The surface this binder covers on the DUF3283 family protein from Vibrio ostreicida is mostly helical: an aromatic patch bordered by charged side chains. The binder is a nanobody, numbered sequentially along its chain. All structures and binding effects here are computed, and none is measured.

Target: MSINLSRLAANEKNKIELDKRASFLVWKLREAKTGPDEIEQQAAKINDDGERTLFLESVAKYKRVMGVA

Starting binder: QVQLVESGGGLVQAGGSLRLSCAASGRTFGIQITGWFRQAPGKEREIVGAIHRDLPDTYYADSVRGRVTISRDYAQNTVYLQMNSLKPEDTAVYYCAALDITGLRGSGRLPAGEYWGQGTQVTVSS

The predicted pose of the binder on its target:
Amino acid sequence: MSINLSRLAANEKNKIELDKRASFLVWKLREAKTGPDEIEQQAAKINDDGERTLFLESVAKYKRVMGVA
Amino acid sequence: QVQLVESGGGLVQAGGSLRLSCAASGRTFGIQITGWFRQAPGKEREIVGAIHRDLPDTYYADSVRGRVTISRDYAQNTVYLQMNSLKPEDTAVYYCAALDITGLRGSGRLPAGEYWGQGTQVTVSS
């Protein structure tokens, strides 16, 4: 049985994508030793305040689990 | 539970091209991020580039930007590194690494499932 992602609400798809972007950003920070200003740069591209907050919460989560300061 | 095997390395002349493959086998469903790394003798391992399975963006290190392309074949569970305009400075053992972040969601206390290949030698002669 497969989940048809076209049935997800638009804001749920946005939350999933923001979490994925946060995970990739934190992984890049760990492996490429990029500076933390990229977090602020990517957050600034998110216009919705609620979505930006979710993104930053996901960044903090992935920093903890990947061992990034 | 996940094995990564790099292939496609070898000896190539400066200015030449080479395509590396990273084939994944086992329980690959949870792999979200695949990265290419390299390590020259006596130097620290460095990232070459990376992709996230579900994002359009690809990361490339400045040292290789414009000369490499990462792509994937979903049917073969394989990620490729196409390298063009090769330089002697590109000589290194190339590794692929994969991150399964499925276990990182939720509690946040589980370690990442991180897998590495054995590496493939790339030698660029002048």
């Amino acid at each position: 049985m497969s989940i048809n992602l076209s049935r997800l609400a638009a804001n749920e798809k946005n939350k999933i994508e923001l979490d994925k972007r946060a995970s990739f950003l934190v992984w890049k920070l760990r492996e490429a030793k990029t500076g933390p200003d990229e977090i602020e740069q990517q957050a600034a591209k998110i216009n919705d305040d609620g979505e930006r907050t979710l993104f930053l919460e996901s960044v903090a989560k992935y920093k903890r689990v990947m061992g990034v300061a | 539970q996940v094995q990564l095997v790099e292939s496609g390395g070898g000896l190539v002349q400066a200015g030449g091209s080479l395509r590396l493959s990273c084939a994944a086998s086992g329980r690959t469903f949870g792999i979200q991020i695949t990265g290419w790394f390299r390590q020259a003798p006596g130097k620290e391992r460095e990232i070459v580039g990376a992709i996230h399975r579900d994002l359009p963006d690809t990361y490339y290190a400045d040292s290789v930007r414009g000369r490499v392309t990462i792509s994937r074949d979903y049917a073969q569970n394989t990620v490729y590194l196409q390298m063009n305009s090769l330089k002697p400075e590109d000589t290194a053992v190339y590794y692929c690494a994969a991150l399964d972040i499925t276990g990182l969601r939720g509690s946040g206390r589980l370690p990442a499932g991180e897998y590495w290949g054995q590496g493939t030698q790339v030698t660029v002669s002048s």

At the start, binder I33, F37, I47, A50 and L99 surround target W27, while I33, A50, H52 and L55 cover target F24. Binder D54, R105 and E114 form salt bridges with target K20, D19 and R30, respectively. This design is the current lead until a variant surpasses it.

In round 1, the binder bearing A50->I + D57->L + L104->F is predicted to engage the target far less tightly than the current lead. No reliable pose emerges. A50 in CDR2 lies against target F24 and W27, where a branched side chain may not fit, but D57 also grazes F24 and L104 touches target Y62, V65 and M66, so the cause is uncertain.

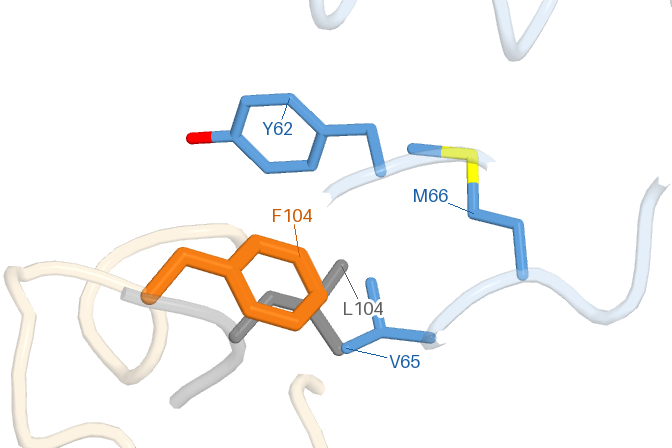
L104->F laid onto the earlier pose by target Y62, V65 and M66, with the old side chain gray, the new one orange and the target blue. Throughout, dashed lines are the polar contacts of just the one model drawn; the description keeps to bonds found in a majority of the models.

With I33->Y + E114->R in round 2, the binder is expected to underperform the current lead badly. The model cannot place it confidently. Tyrosine in CDR1 may crowd target F24 and W27, while arginine in CDR3 would put a positive charge beside target R30, its position's former salt-bridge partner.

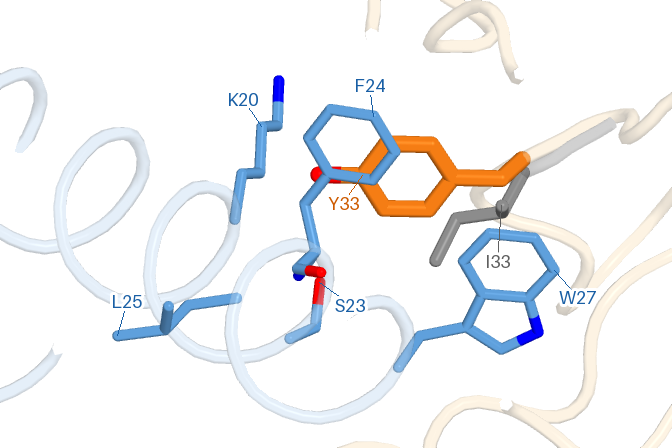
I33->Y laid onto the earlier pose near target F24 and W27.

For round 3's P111->T + G113->S, predicted association is favored over the current lead, and both changes carry forward. These CDR3 residues contribute little directly: T111 only brushes target V65. Elsewhere, binder I101 gains target Y62, L110 gains target K61 and H52 hydrogen-bonds to target S23, while L104 leaves V65. Replacing a proline and a glycine plausibly lets the loop settle differently.

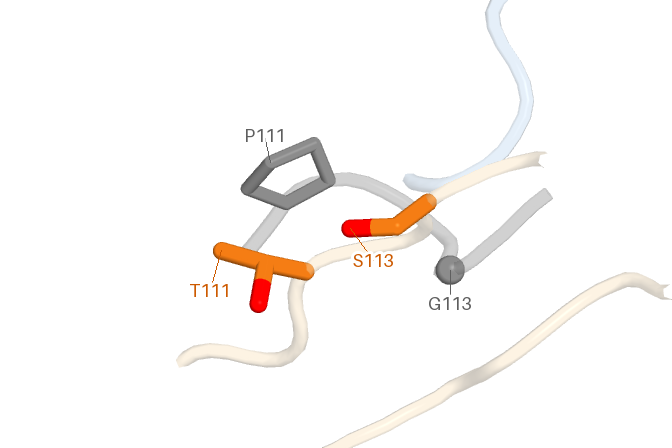
P111->T + G113->S, with no target residue close enough to draw.

When round 4 introduces I33->W + D54->E + I101->W, the computed verdict is severe impairment, with no dependable pose. Tryptophans replace isoleucines that sit against target F24 and W27 and against Y62, and the acid paired with target K20 grows longer. Crowding is a reasonable guess.

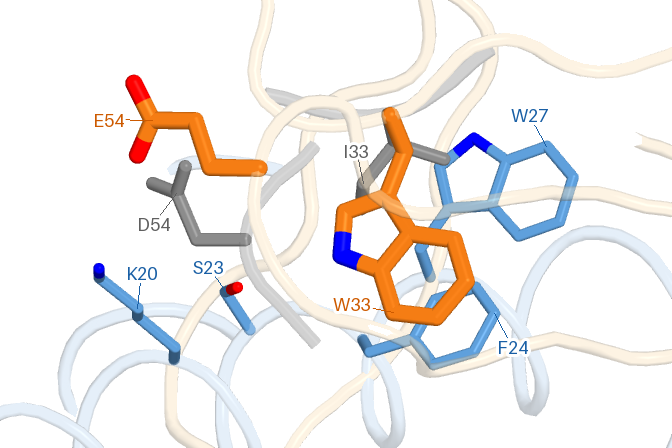
D54->E + I33->W laid onto the earlier pose near target K20, F24 and W27.

Round 5 puts in G35->W + D57->M, and predicted affinity falls sharply. The complex has no trustworthy arrangement. Binder G35 lies just within reach of target W27, probably leaving little room for an indole ring, though losing the acid near target F24 may also matter.

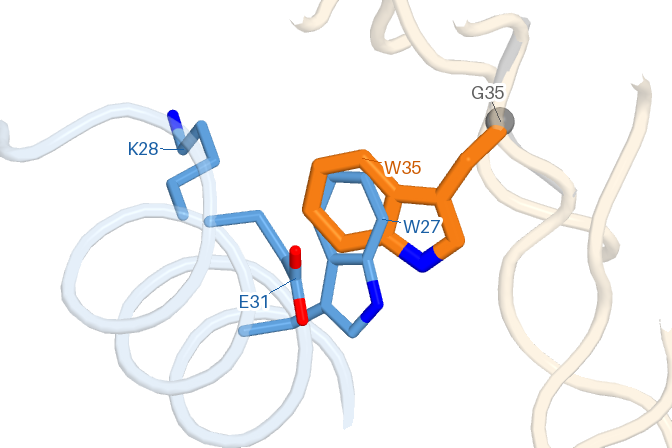
G35->W laid onto the earlier pose near target W27, K28 and E31.

Round 6's I33->A + Y59->L + A112->V variant, modelled with the target, looks like a much weaker binder. Its placement is unresolved. Alanine would cover less of target F24 and W27, and the other changes disturb contacts with target K28, A32 and V65.

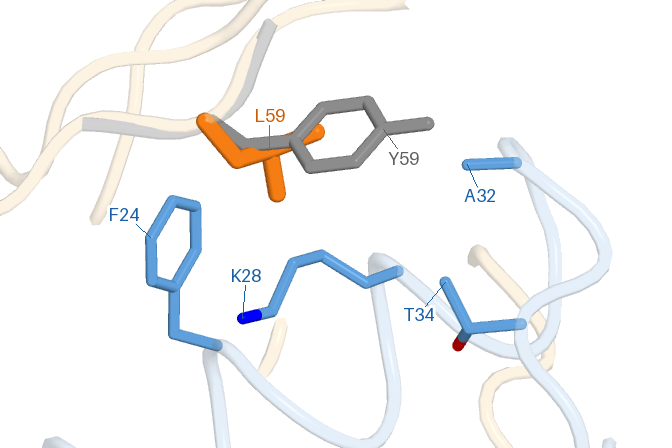
Y59->L laid onto the earlier pose near target K28 and A32.

In round 7, the binder bearing Q32->L + D54->F + Y59->E is predicted to hold the target less tightly than the current lead. Binder E59 gains a salt bridge to target K28, but F54 gives up the one to target K20, and L32 only skims target S23. Binder I47 and I101 also lose target A32 and Y62. The new charge pair apparently cannot cover these losses.

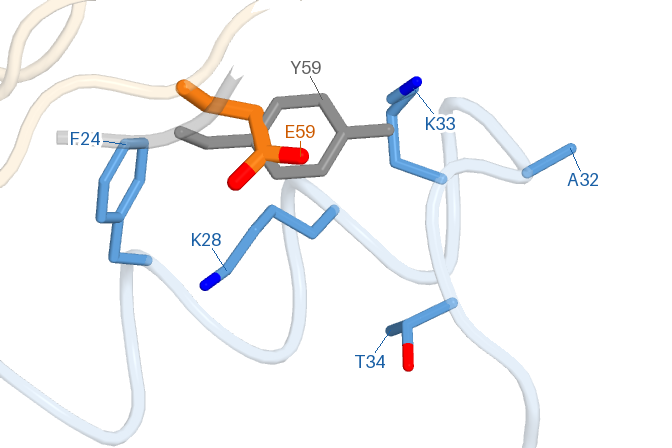
Y59->E beside target K28, A32 and K33.

With G30->S + L99->V + E114->Q in round 8, the binder is expected to outbind the current lead, and all three changes are kept. Binder E114 paired with target R30 but sat near the like charge of target E31. Neutral glutamine avoids that repulsion and hydrogen-bonds to W27 and R30, a plausible source of the gain. V99 retains target W27 but releases M66, S30 makes no lasting contact, and binder L110 adds target Y62.

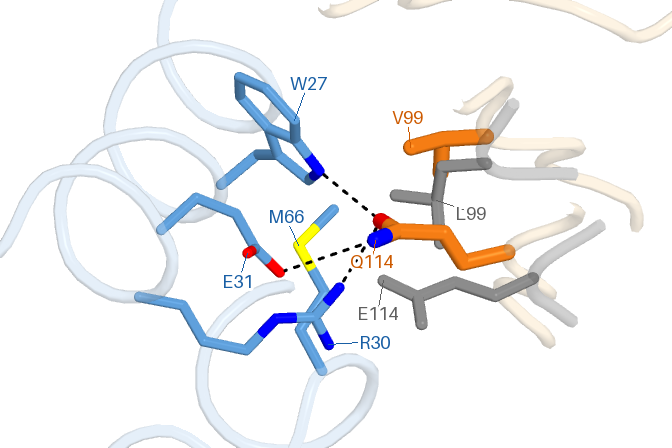
E114->Q + L99->V with target W27, R30, E31 and M66.

For round 9's D54->F + L55->V + T111->Q, predicted association is strongly disfavored relative to the current lead. Binder F54 still rests on target K20 but cannot pair with its charge. The shorter V55 keeps only target R21, losing K20 and F24, and Q111 is clear of the target. CDR2 seems to lose both electrostatic and nonpolar support.

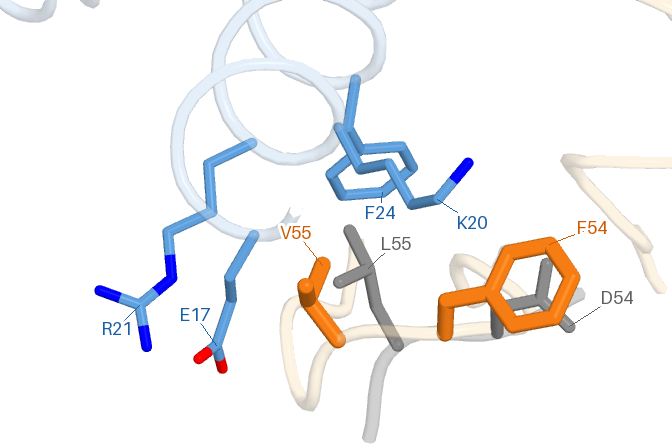
L55->V + D54->F near target K20, R21 and F24.

When round 10 introduces I51->M + Y59->D + G106->Y, the computed verdict is essentially no change, so the current lead stays. Binder D59 trades contact with target A32 for salt bridges to K28 and K33, and the binder's Y60 backbone hydrogen-bonds to K33. Possibly offsetting this, binder R65 nears that same lysine and I101 loses target Y62. M51 only grazes target F24, and Y106 makes no steady contact.

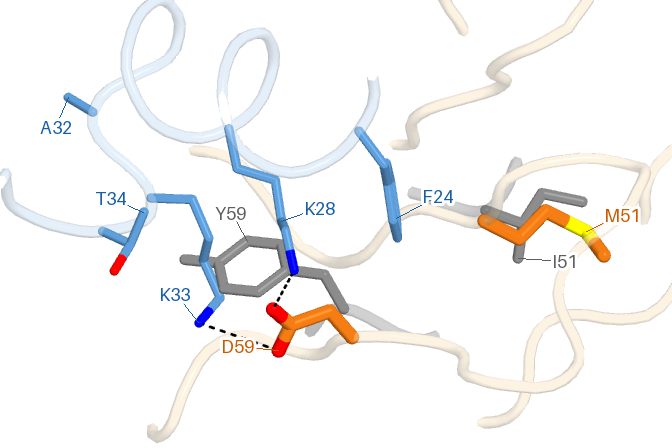
Y59->D + I51->M near target F24, K28 and K33.

Round 11 puts in D100->L + G106->V + S107->T, and predicted affinity holds, leaving the current lead in place. None of these CDR3 positions touches the target consistently, before or after. A salt bridge between binder D57 and target R21 disappears at no evident cost.

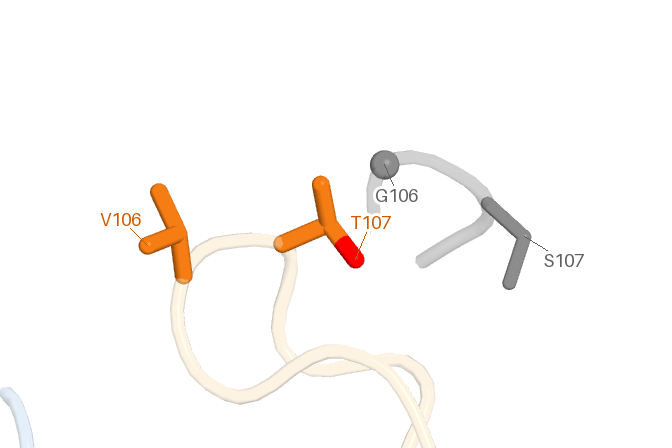
G106->V + S107->T, with the old binder laid onto the new pose and no target residue near enough to draw.

Round 12's L55->F + P56->L + I101->L variant appears to be a far weaker binder in the model. Binder F55 meets target E17 and K20 but abandons R21 and F24. L56 loses proline's faint contact with R21, while L101 keeps target Y62. The ring seems a poor fit for the leucine's space, though removing proline may also reshape CDR2.

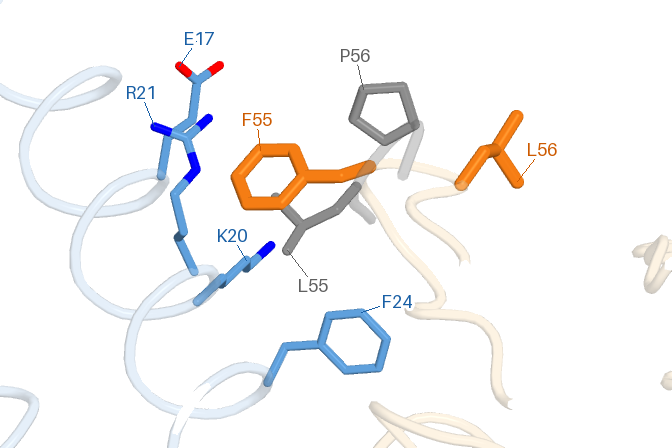
L55->F + P56->L near target E17, K20, R21 and F24.

In round 13, the binder bearing I33->L + L55->F is predicted to engage the target much less tightly than the current lead. Binder L33 preserves contact with target F24 and W27, whereas F55 touches only target E17. Although binder Y59 picks up F24, the repeated displacement makes position 55 the likelier culprit.

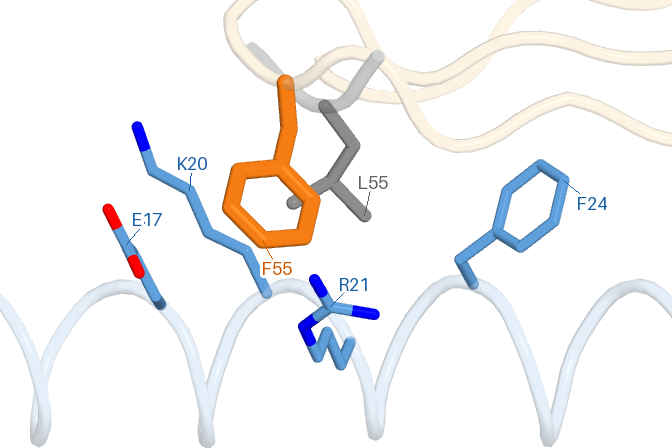
L55->F with target E17, K20, R21 and F24.

With R53->K + L104->D + R109->E in round 14, the binder is expected to track the current lead closely, and it is not adopted. By now L104 has no steady target contact, nor do the other two positions, which probably explains why even a charge reversal is tolerated.

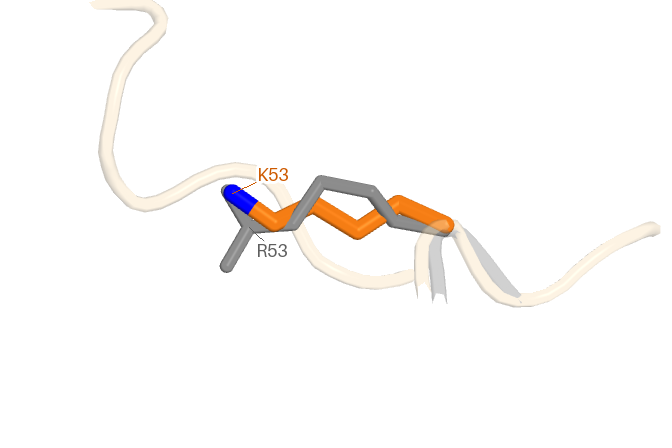
R53->K, with no target residue close enough to draw.

For round 15's I51->M + H52->Y + L110->E, predicted association is on par with the current lead, which stands. Binder Y52 keeps target K20 and F24 and adds a hydrogen bond to S23, while M51 remains marginal. E110 forms a salt bridge with target K61 but loses Y62 and V65 and approaches the acidic D19. Polar gains and packing losses may cancel.

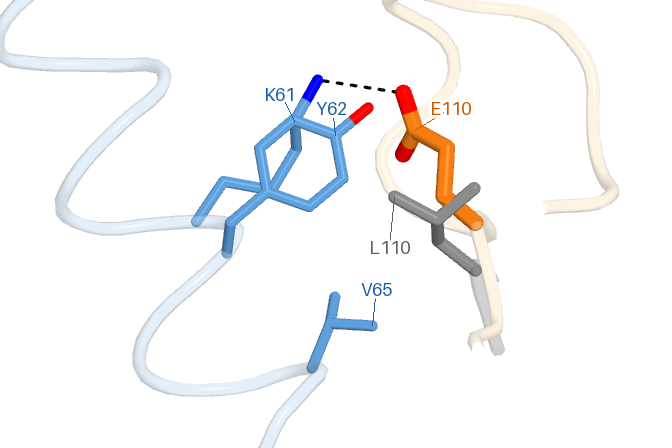
L110->E beside target K61, Y62 and V65.

When round 16 introduces D54->T + D57->F + V99->P, the computed verdict is heavy impairment, and no convincing pose is found. The binder loses the acids that pair with target K20 and R21, and proline may distort CDR3 where it meets target W27.

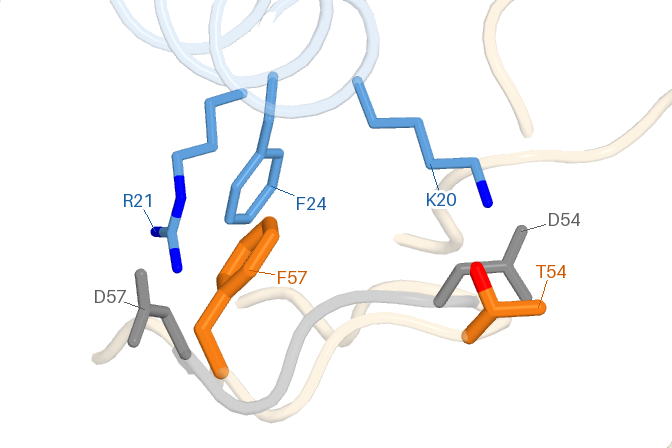
D57->F + D54->T laid onto the earlier pose near target K20, R21 and F24.

Round 17 puts in L55->I + Q114->H, and predicted affinity falls. Binder H114 keeps the hydrogen bonds to target W27 and R30 and adds packing against both. I55 retains target K20 and R21 but misses F24, suggesting that even leucine's isomer has the wrong reach.

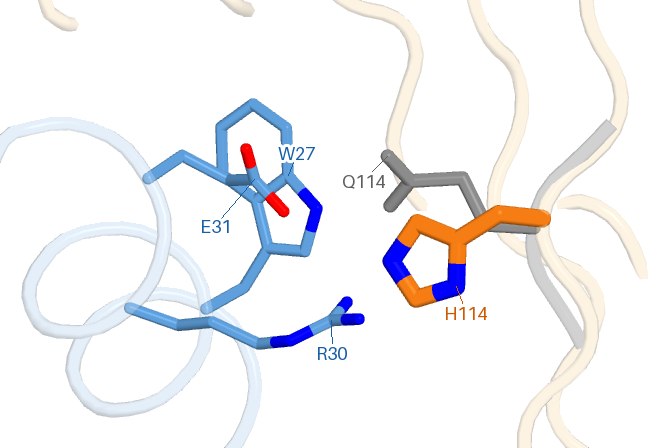
Q114->H with target W27, R30 and E31.

Round 18's V99->G + T111->P + Q114->Y variant is modelled as a weaker binder. None of the three new residues holds a target contact, and the binder shifts: I33 and F37 leave target W27, although Y59 moves onto it. Positions 99 and 114 may help fix the binder around that tryptophan.

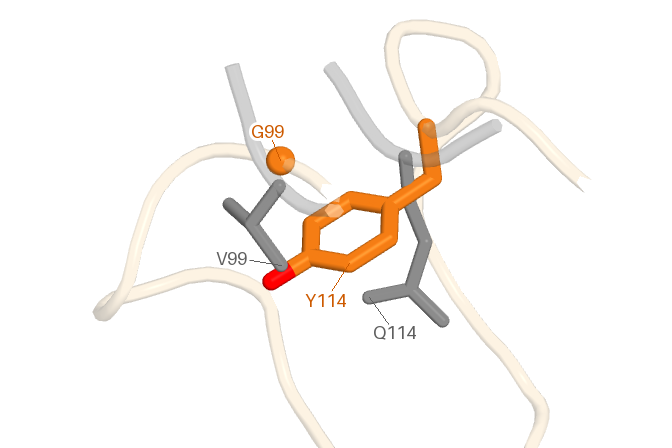
V99->G + Q114->Y, with the old binder laid onto the new pose and no target residue near enough to draw.

In round 19, the binder bearing I51->M + T58->P + Y59->D is predicted to engage the target more tightly than the current lead, and replaces it. Binder D59 again bridges target K28 and K33, with I47 and the Y60 backbone also meeting K33. M51 still just grazes target F24, and P58 makes no steady contact. Unlike round 10, binder I101 keeps target Y62 and no repulsion from binder R65 appears. Proline may steady the backbone beside D59, but G106->Y is also absent, so credit cannot be assigned.

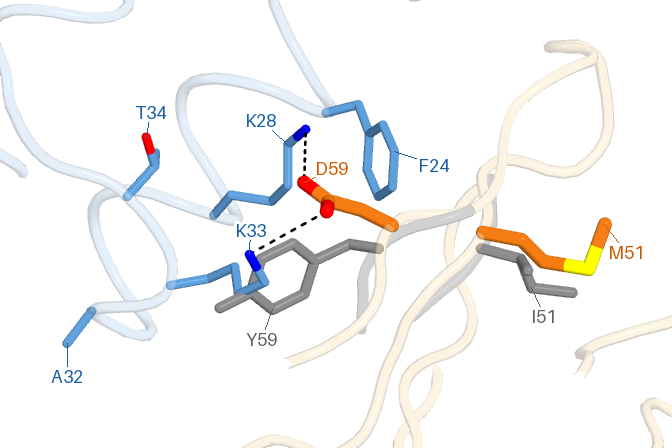
Y59->D + I51->M with target F24, K28, A32 and K33.

This last design is the best overall, with a confidently modelled interface and far better predicted binding than the start. It carries G30->S + I51->M + T58->P + Y59->D + L99->V + P111->T + G113->S + E114->Q.

Final binder: QVQLVESGGGLVQAGGSLRLSCAASGRTFSIQITGWFRQAPGKEREIVGAMHRDLPDPDYADSVRGRVTISRDYAQNTVYLQMNSLKPEDTAVYYCAAVDITGLRGSGRLTASQYWGQGTQVTVSS

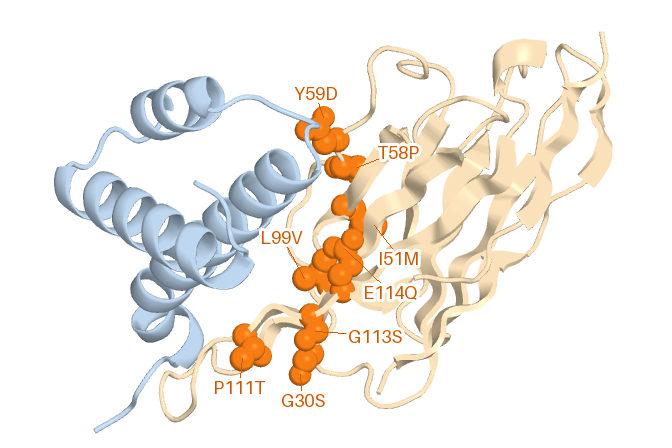
The final complex, with the target pale blue, the binder pale orange and side chains that differ from the start as orange spheres.

The predictions favor a snug nonpolar cover for target F24 and W27, supplied by binder I33, F37, I47, A50 and V99, with H52 and L55 along the K20 side. Leucine is preferred at 55, where every replacement tried loses F24. Around this core, they favor aspartate at binder 54 for target K20, aspartate at 59 for target K28 and K33 (in the company of M51 and P58), and neutral glutamine at 114, which in the final model hydrogen-bonds to target W27, R30 and E31. Binder I101, L110 and A112 add nonpolar contact along target K61, Y62, V65 and M66.

Since changes always come in groups, these preferences are inferences. The models argue against extra bulk at binder 33, 35 and 50, against shrinking 33 or stripping the side chain from 99, against removing the acid at 54, and against a charge at 114, between the opposite charges of target R30 and E31.